Binder design against a GRF-like zinc ribbon domain-containing protein

The target was a GRF-like zinc ribbon domain-containing protein from leotiomyceta.

Target sequence: MATLSNTFDIPLALAPSLPPACFVCNNPSRRLVTRSSNRNGNAGRPYHKCTNCRRFLGFADVRGNSPDNPPCYCRESSKAQVTGQNSGSPGRLHYVCRQGTCDYYAEGVGQNNKQISFSRDIVDRLARLGLI

Starting binder sequence: QSSSSLASKEHSISINGLEIRFQLKDGKIIVIRVEGSEDAKKAYEKAIERALALGVISFIEFVALFQEVREEMKQ

This is the structural model for those sequences.
């Protein structure tokens, strides 16, 4: 057995400190906070939104920012997220640009090449660890 | 007695009938023990073997492997 068997790294890459320019229209974005009525586990999360085209540019916290995530088009580690409860297929793992500076999107696929999906209880537990 | 017991807090997470008990230390999840049915514990050991063979280092990927193994064993 390895000396670190059953040990997992959980370092988190930095959240963006400033709202990025919108990668679609190049106008400024601003920081907002998800309404407390959000039932997808995102209540109170900071995010960035373009002031012009109003595109959601991503959450501005450290949740899901593992440096081991696949790199986005900006060559930075991506942000892990799961689809919300109001989607037709909740709990599906995917990756987006951590910085909000590109439109990177990739499904999280398992070793069986199928979309990774988590139950609500597992999503809640992983979110408490800051992993999604 | 042990200094680690004074400085560390035991956490737990329940995944598909498996209870994983762990410490958070220096940016790592260190698994202390697992509890659950024999089927759940067998699935855990298989998932660890797969993770080691594949070089999986992320806990998210490990949780996904464990779910896959549990589904395989139900069939």
């Amino acid at each position: 057995m390895a000396t670190l068997s059953n040990t997992f790294d959980i370092p988190l890459a930095l959240a963006p400190s400033l709202p990025p320019a919108c990668f679609v229209c190049n106008n400024p974005s601003r920081r907002l906070v998800t309404r407390s009525s959000n039932r997808n586990g995102n209540a109170g999360r900071p995010y960035h939104k373009c002031t012009n085209c109003r595109r959601f540019l991503g959450f501005a916290d450290v949740r899901g920012n593992s440096p081991d995530n696949p790199p986005c088009y900006c060559r930075e580690s991506s942000k892990a997220q799961v689809t919300g409860q109001n989607s037709g297929s909740p709990g599906r793992l995917h990756y987006v640009c951590r910085q909000g500076t590109c439109d990177y999107y990739a499904e999280g696929v398992g070793q069986n090449n199928k979309q990774i999906s988590f139950s609500r209880d597992i999503v809640d537990r992983l979110a408490r660890l800051g992993l999604i | 007695q042990s200094s680690s017991s004074l400085a560390s807090k035991e956490h737990s997470i329940s995944i598909n009938g498996l209870e994983i008990r762990f410490q958070l230390k220096d940016g790592k999840i260190i698994v202390i023990r697992v509890e659950g049915s024999e089927d759940a514990k067998k699935a855990y050991e298989k998932a660890i073997e797969r993770a080691l063979a594949l070089g999986v280092i992320s806990f998210i990927e490990f949780v996904a492997l464990f779910q896959e193994v549990r589904e395989e064993m139900k069939q």

All structures here were modeled, so every effect on binding is a prediction rather than a measurement.

Round 1. Three changes to the binder, Gly27→His, Val31→Gln and Lys41→Met, scored below the starting design, which remained the parent sequence. Loop residue Gly27 and strand 3 residue Val31 had formed backbone hydrogen bonds with target Ile10 and Asn6, respectively, while Lys41 lay outside the interface. The variant could not be placed reliably on the target, and no single change could be blamed.

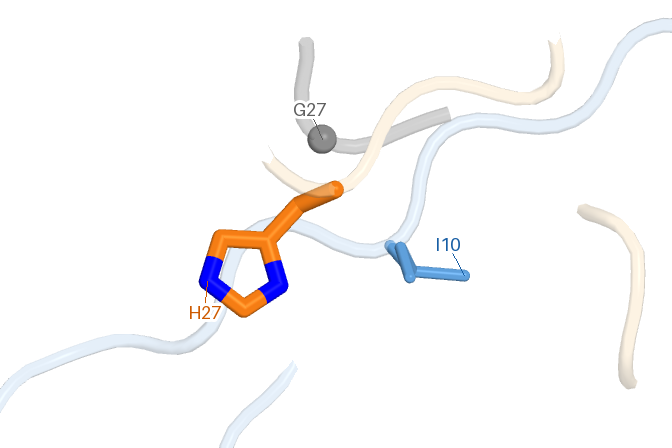
Gly27→His overlaid on the parent's pose near target Ile10, with the old residue gray, the new one orange and the target blue. In every panel, a dashed line is a polar contact in that particular model; the discussion ignores those that don't recur across predictions.

Round 2. Lys28→Arg, in strand 3, was inferior by the score. The lysine had rested against target Thr7 and Asp9. Arginine preserved the positive charge, yet no dependable binding arrangement emerged, leaving the decline unexplained.

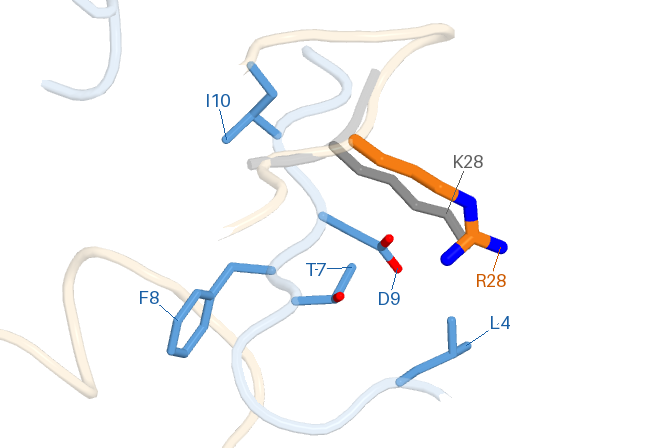
Lys28→Arg overlaid on the parent's pose, with target Thr7, Phe8, Asp9 and Ile10.

Round 3. With Ile29→Met, the binder scored about level with the parent sequence. This strand 3 position kept its backbone hydrogen bond and packing with target Phe8 but lost target Ile10. Elsewhere, binder Ile57 reached target Asp9 as binder Phe59 left target Leu129. The gains and losses may have balanced, and the change was not kept.

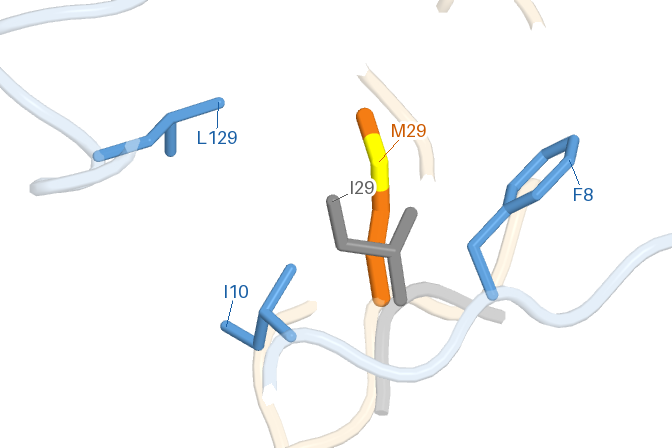
Ile29→Met with target Phe8, Ile10 and Leu129.

Round 4. Ile29→Leu, Val31→Gln and Arg33→Gly, all in strand 3, together scored above the parent sequence and were carried forward. The old backbone bonds to target Phe8 and Asn6 disappeared: Leu29 now met target Leu129, Gln31 grazed target Thr7, and position 33 stayed off the interface. Binder His11 and Ile13 also gained contacts with target Leu129 and Leu126, respectively. Better coverage of these helical leucines may have outweighed the lost bonds.

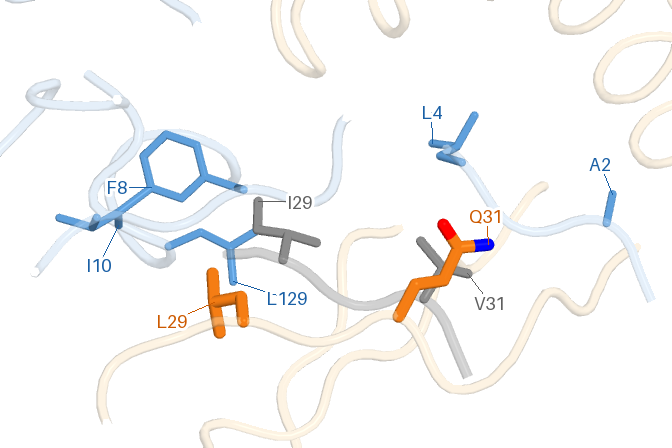
Ile29→Leu and Val31→Gln near target Phe8, Ile10 and Leu129, with the old binder overlaid on the new pose.

Round 5. Ile48→Met, in helix 1, was superior by the score and entered the parent sequence. Isoleucine had touched target Leu4, whereas methionine lay against target Asn6 and Phe8. Binder Leu29 also shifted from target Leu129 to Ile10. The longer, unbranched methionine plausibly reached the aromatic ring more easily.

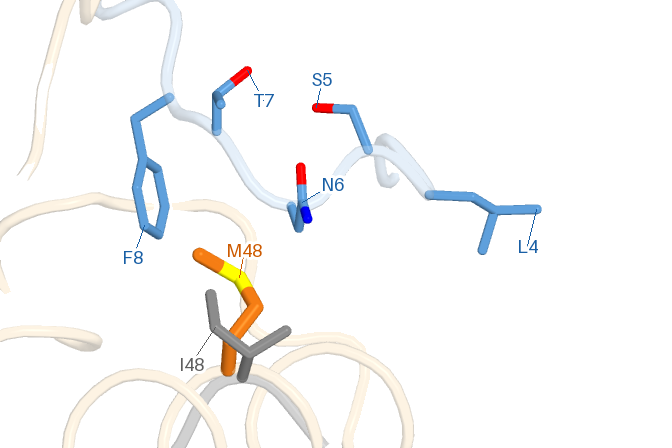
Ile48→Met beside target Leu4, Asn6 and Phe8.

Round 6. The helix 2 change Phe59→Met scored far below the parent sequence. Both side chains contacted target Phe8, Ile10 and Leu131, but binder Leu29 lost its backbone bond to target Ile10, and binder Phe22 and Lys28 lost contacts along the same strand. New hydrogen bonds elsewhere did not compensate. A broad, rigid ring may have supported this hydrophobic cluster better than a flexible chain.

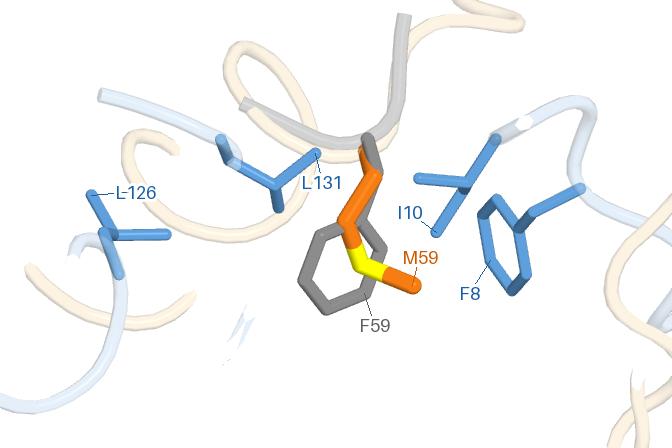
Phe59→Met among target Phe8, Ile10, Leu126 and Leu131.

Round 7. Gly36→Ala scored above the parent sequence and was retained. Neither residue at this strand 3 position engaged the target consistently. However, binder Leu29 regained target Leu129, and binder Gln67 formed hydrogen bonds to the backbone of target Ser117 and Ser119. Alanine allows less backbone freedom than glycine, so the benefit may have come indirectly from a steadier fold.

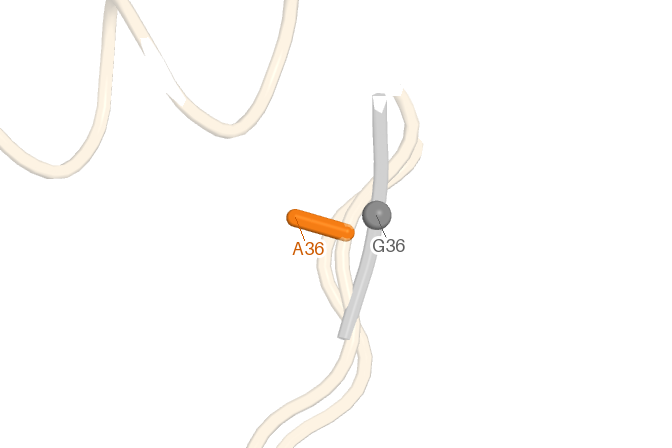
Gly36→Ala, with no target residue near enough to show.

Round 8. Pairing Leu54→Phe with Val63→Asn gave a design far inferior by the score. Leu54 in helix 1 had touched target Gln111, and Val63 in helix 2 had sat against target Phe118 and Leu126. The variant yielded no convincing complex. A polar amide on that hydrophobic surface was a likely cost, although the bulkier residue at 54 could also have contributed.

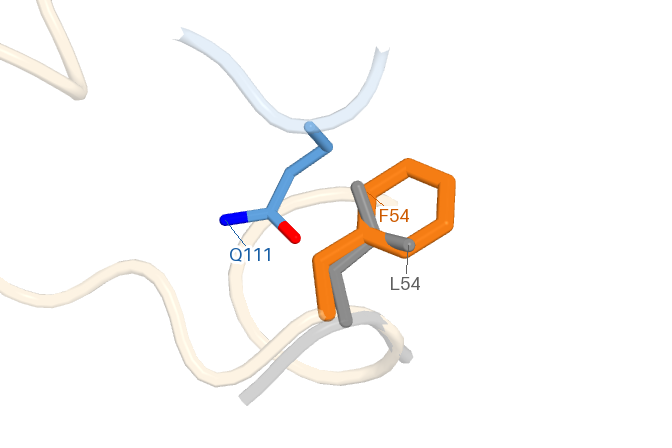
Leu54→Phe overlaid on the parent's pose beside target Gln111.

Round 9. A variant carrying Ile13→Trp, Lys28→Val and Leu52→Tyr scored far below the parent sequence. In strand 1, Trp13 kept target Arg125 and Leu129 but lost Leu126. Val28 touched target Asp9 as well as Pro11, while Tyr52 in helix 1 gave up target Leu4. Tryptophan may have fitted the target helix poorly, but its effect was not isolated.

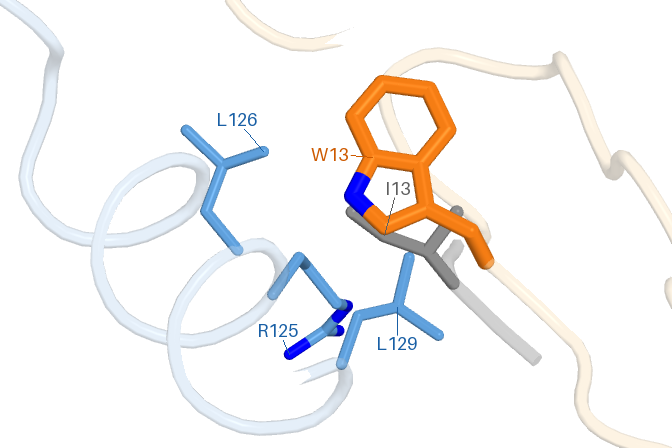
Ile13→Trp against target Arg125, Leu126 and Leu129.

Round 10. Ser14→Ile, Asn16→His and Ile60→Leu were jointly superior by the score, and all were kept. Position 14 in strand 1 preserved its backbone hydrogen bond to target Arg125, and loop residue His16 settled against target Ile122, which asparagine had only brushed. In helix 2, position 60 exchanged target Leu93, Phe118 and Leu131 for Leu126 and Ile132. Closer packing along the target helix was a plausible shared benefit.

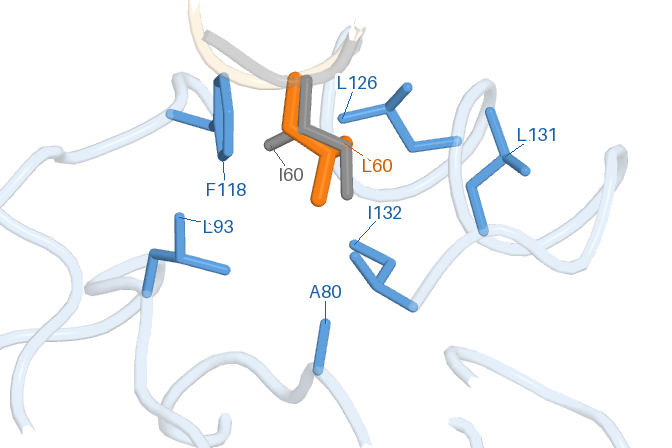
Ile60→Leu among target Leu93, Phe118, Leu126, Leu131 and Ile132.

Round 11. After Phe22→Val, Leu29→Trp and Gln31→Thr, the design scored far below the parent sequence. Phe22 in strand 2 had contacted target Ile10 and Leu129, while Leu29 and Gln31 had paired through their backbones with target Ile10 and Phe8. All the changed positions disengaged and the binder shifted, forming a salt bridge from its Arg70 to target Asp121. Redistributing side-chain bulk probably disrupted the strand pairing.

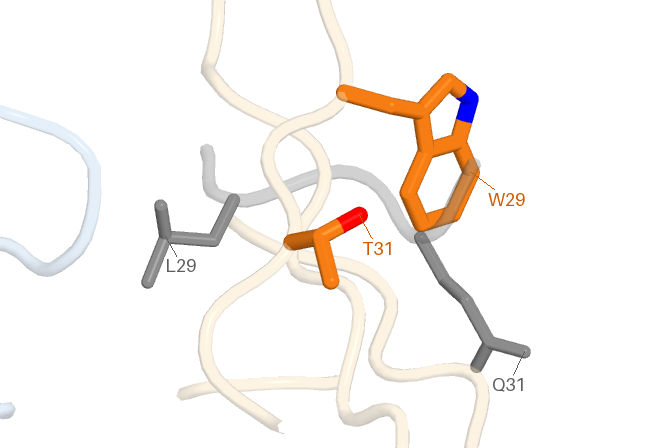
Gln31→Thr and Leu29→Trp, with the old binder overlaid on the new pose and no target residue nearby.

Round 12. The combination of Val34→Ala, Phe59→Met and Val63→Ala was greatly inferior by the score. Val34 had contacted target Leu4, Phe59 the cluster around target Phe8, and Val63 target Phe118 and Leu126. With less hydrophobic bulk at each site, the binder found no reliable placement. Phe59→Met had been damaging alone in round 6, so the cost of the alanines remained unknown.

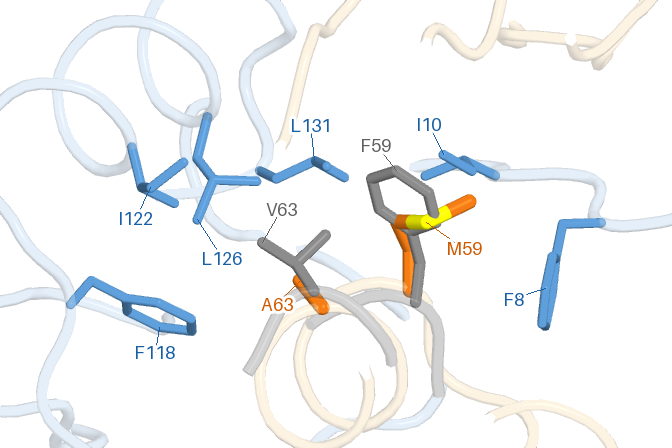
Phe59→Met and Val63→Ala with target Phe8, Ile10, Phe118, Leu126 and Leu131.

Round 13. Leu29→Ile, Met48→Gly and Met73→Leu scored far below the parent sequence. Position 29 left target Ile10, Leu12 and Leu129 for Asp68, Gly48 lost target Asn6 and Phe8, and binder Gln31 came away from target Phe8. Position 73 in helix 2 remained outside the interface. Glycine removed a useful side chain and may also have loosened helix 1, though its share of the loss was uncertain.

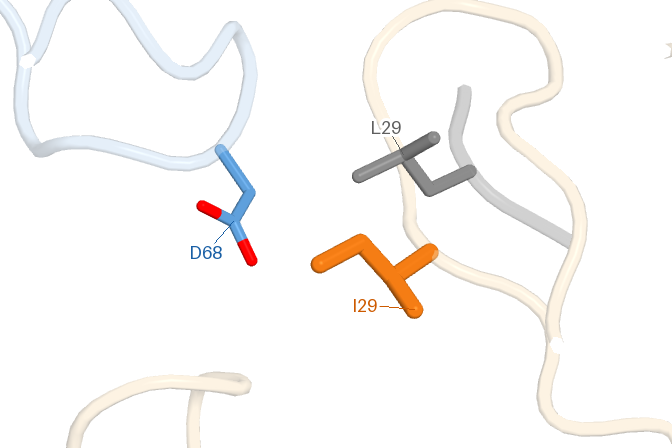
Leu29→Ile near target Asp68, with the old binder overlaid on the new pose.

Round 14. By the score, Ile13→Pro was inferior to the parent sequence. Isoleucine had spanned target Arg125, Leu126 and Leu129, and proline held none of these contacts. Proline also lacks a backbone amide hydrogen, so it may have distorted strand 1 besides removing the packing.

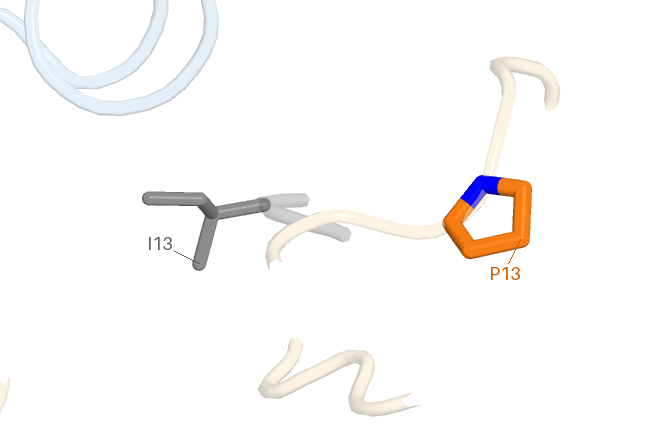
Ile13→Pro, with the old binder overlaid on the new pose and no target residue nearby.

Round 15. Lys28→Arg, repeated in the current parent sequence, scored about the same and was not adopted. Arginine kept the contact with target Pro11 and added a salt bridge to target Asp9. Charged groups give up favorable interactions with water when they pair, which may explain why the bridge brought no clear gain. Round 2 had likewise shown no advantage for arginine.

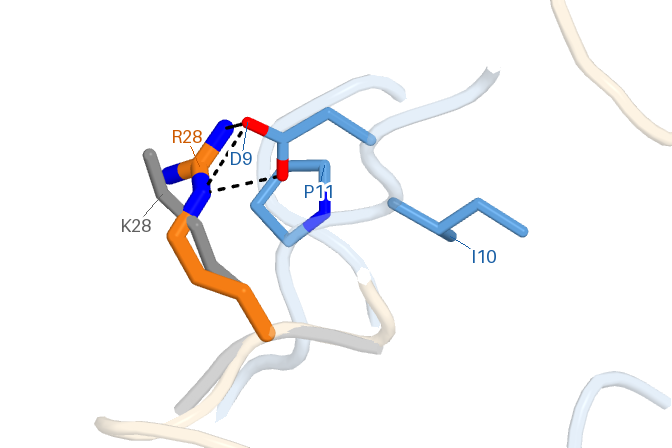
Lys28→Arg beside target Asp9, Ile10 and Pro11.

Round 16. The single change Ile13→Val scored below the parent sequence. Valine, shorter by one carbon, still met target Arg125 and Leu129 but no longer reached Leu126. Tryptophan and proline had lost that same contact, suggesting that this site rewarded isoleucine's particular length and shape.

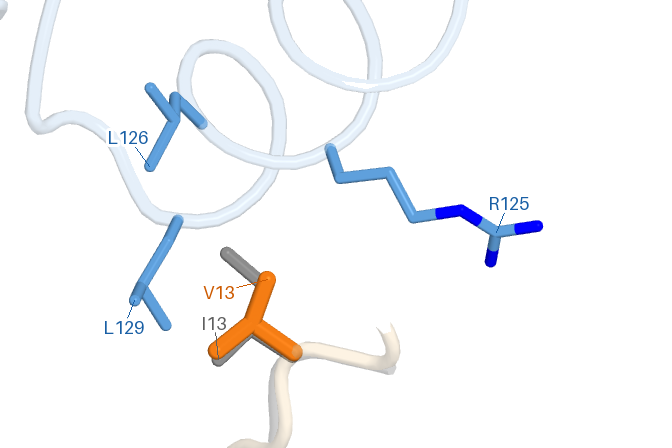
Ile13→Val against target Arg125, Leu126 and Leu129.

Round 17. Together, Leu24→Glu and Ile57→Thr were superior by the score and joined the parent sequence. Position 24 in strand 2 only skimmed target Leu12 before and after, and loop position 57 gained a faint contact with target Phe8. Elsewhere, binder His16 formed a hydrogen bond to target Asp121, binder Leu29 regained packing with target Ile10, and binder Leu54 met target Asn112. Polar residues may have suited these peripheral sites, but their own contacts explained little.

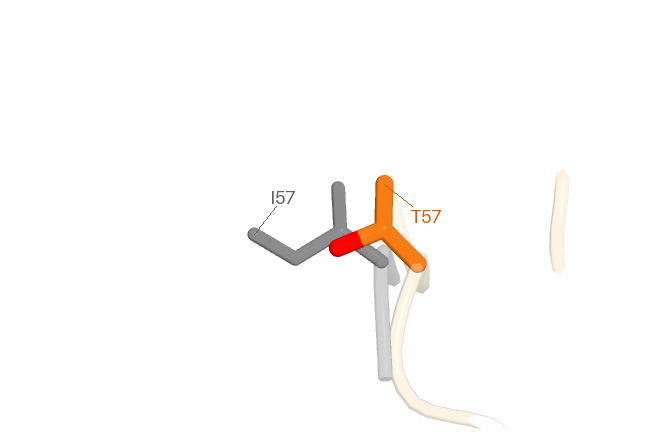
Ile57→Thr, with no target residue near enough to show.

Round 18. With Ile15→Phe, Leu29→Met and Ile32→Asn, the binder was far inferior by the score. It adopted a different orientation, in which position 15 in strand 1 lost target Arg125 and position 29 lost both its backbone bond and its hydrophobic partners. Asn32 made only glancing contacts with target Asn6, Arg125 and Arg128. Methionine at 29 had been tolerated in round 3, so the combination or the altered background may have been responsible.

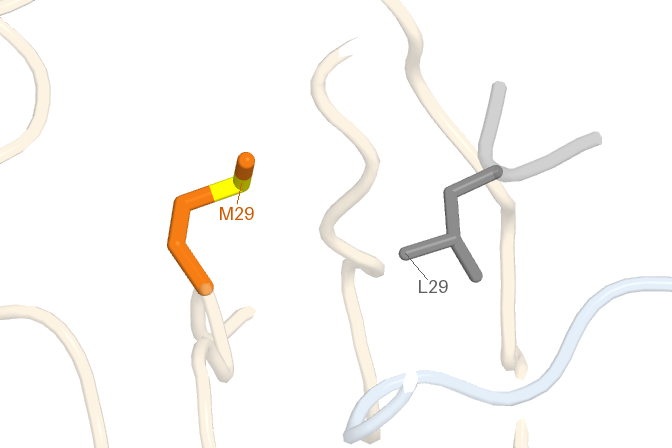
Leu29→Met, with the old binder overlaid on the new pose and no target residue nearby.

Round 19. Gln31→Val, Leu60→Gln and Gln67→Glu scored far below the parent sequence. Gln31 had hydrogen-bonded to target Phe8, Leu60 had nestled among target Phe118, Leu126 and Ile132, and Gln67 had bonded to the backbone of target Ser117 and Ser119. No trustworthy complex was obtained. Possible causes included a polar group at hydrophobic position 60 and the inability of charged glutamate to donate hydrogen bonds at 67.

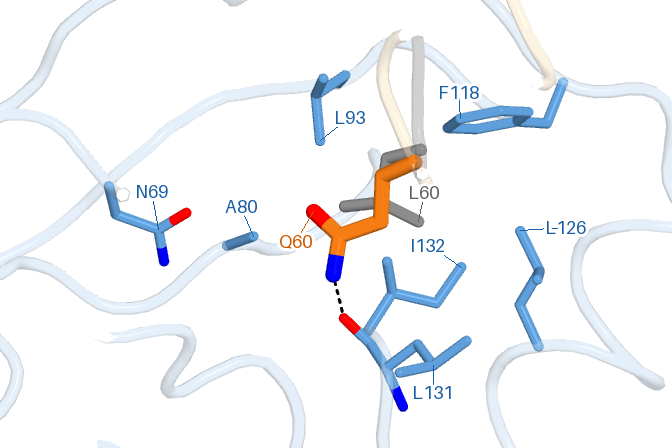
Leu60→Gln with target Leu93, Phe118, Leu126, Leu131 and Ile132.

The best design overall came from round 17. It scored far above the starting binder, and its interface was predicted with confidence. It carried Ser14→Ile, Asn16→His, Leu24→Glu, Ile29→Leu, Val31→Gln, Arg33→Gly, Gly36→Ala, Ile48→Met, Ile57→Thr and Ile60→Leu.

Final binder sequence: QSSSSLASKEHSIIIHGLEIRFQEKDGKLIQIGVEASEDAKKAYEKAMERALALGVTSFLEFVALFQEVREEMKQ

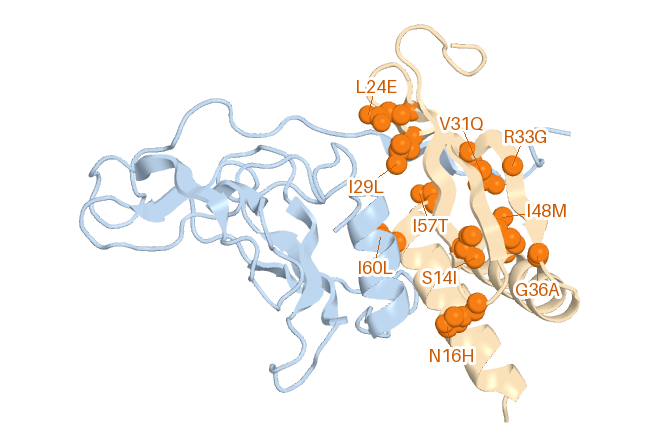
The final complex, with the target pale blue, the binder pale orange and side chains that differ from the start as orange spheres.

The predictions favored a binder that paired with the target's strand and covered the adjoining hydrophobic surface. Binder Gly27, Leu29 and Gln31 supplied backbone bonds to target Leu12, Ile10 and Phe8, respectively, while binder Phe22 and Leu29 bridged target Ile10 and Leu129. Single changes gave the clearest preferences in the binder: an aromatic ring at 59 against target Phe8, Ile10 and Leu131, isoleucine at 13 to reach target Leu126, methionine at 48, and alanine rather than glycine at 36.

With less direct evidence, the predictions also favored aliphatic side chains at binder positions 60 and 63 against target Phe118 and Leu126. Polar groups belonged around that core, with binder His16 at target Asp121, binder Gln67 at target Ser117 and Ser119, and binder Glu68 opposite target Lys114. For predicted binding, the changes to avoid were exchanging the ring at 59 for a flexible chain, shortening or kinking position 13, and combinations that put polar residues at 60 or 63 or pulled strand 3 away from the target.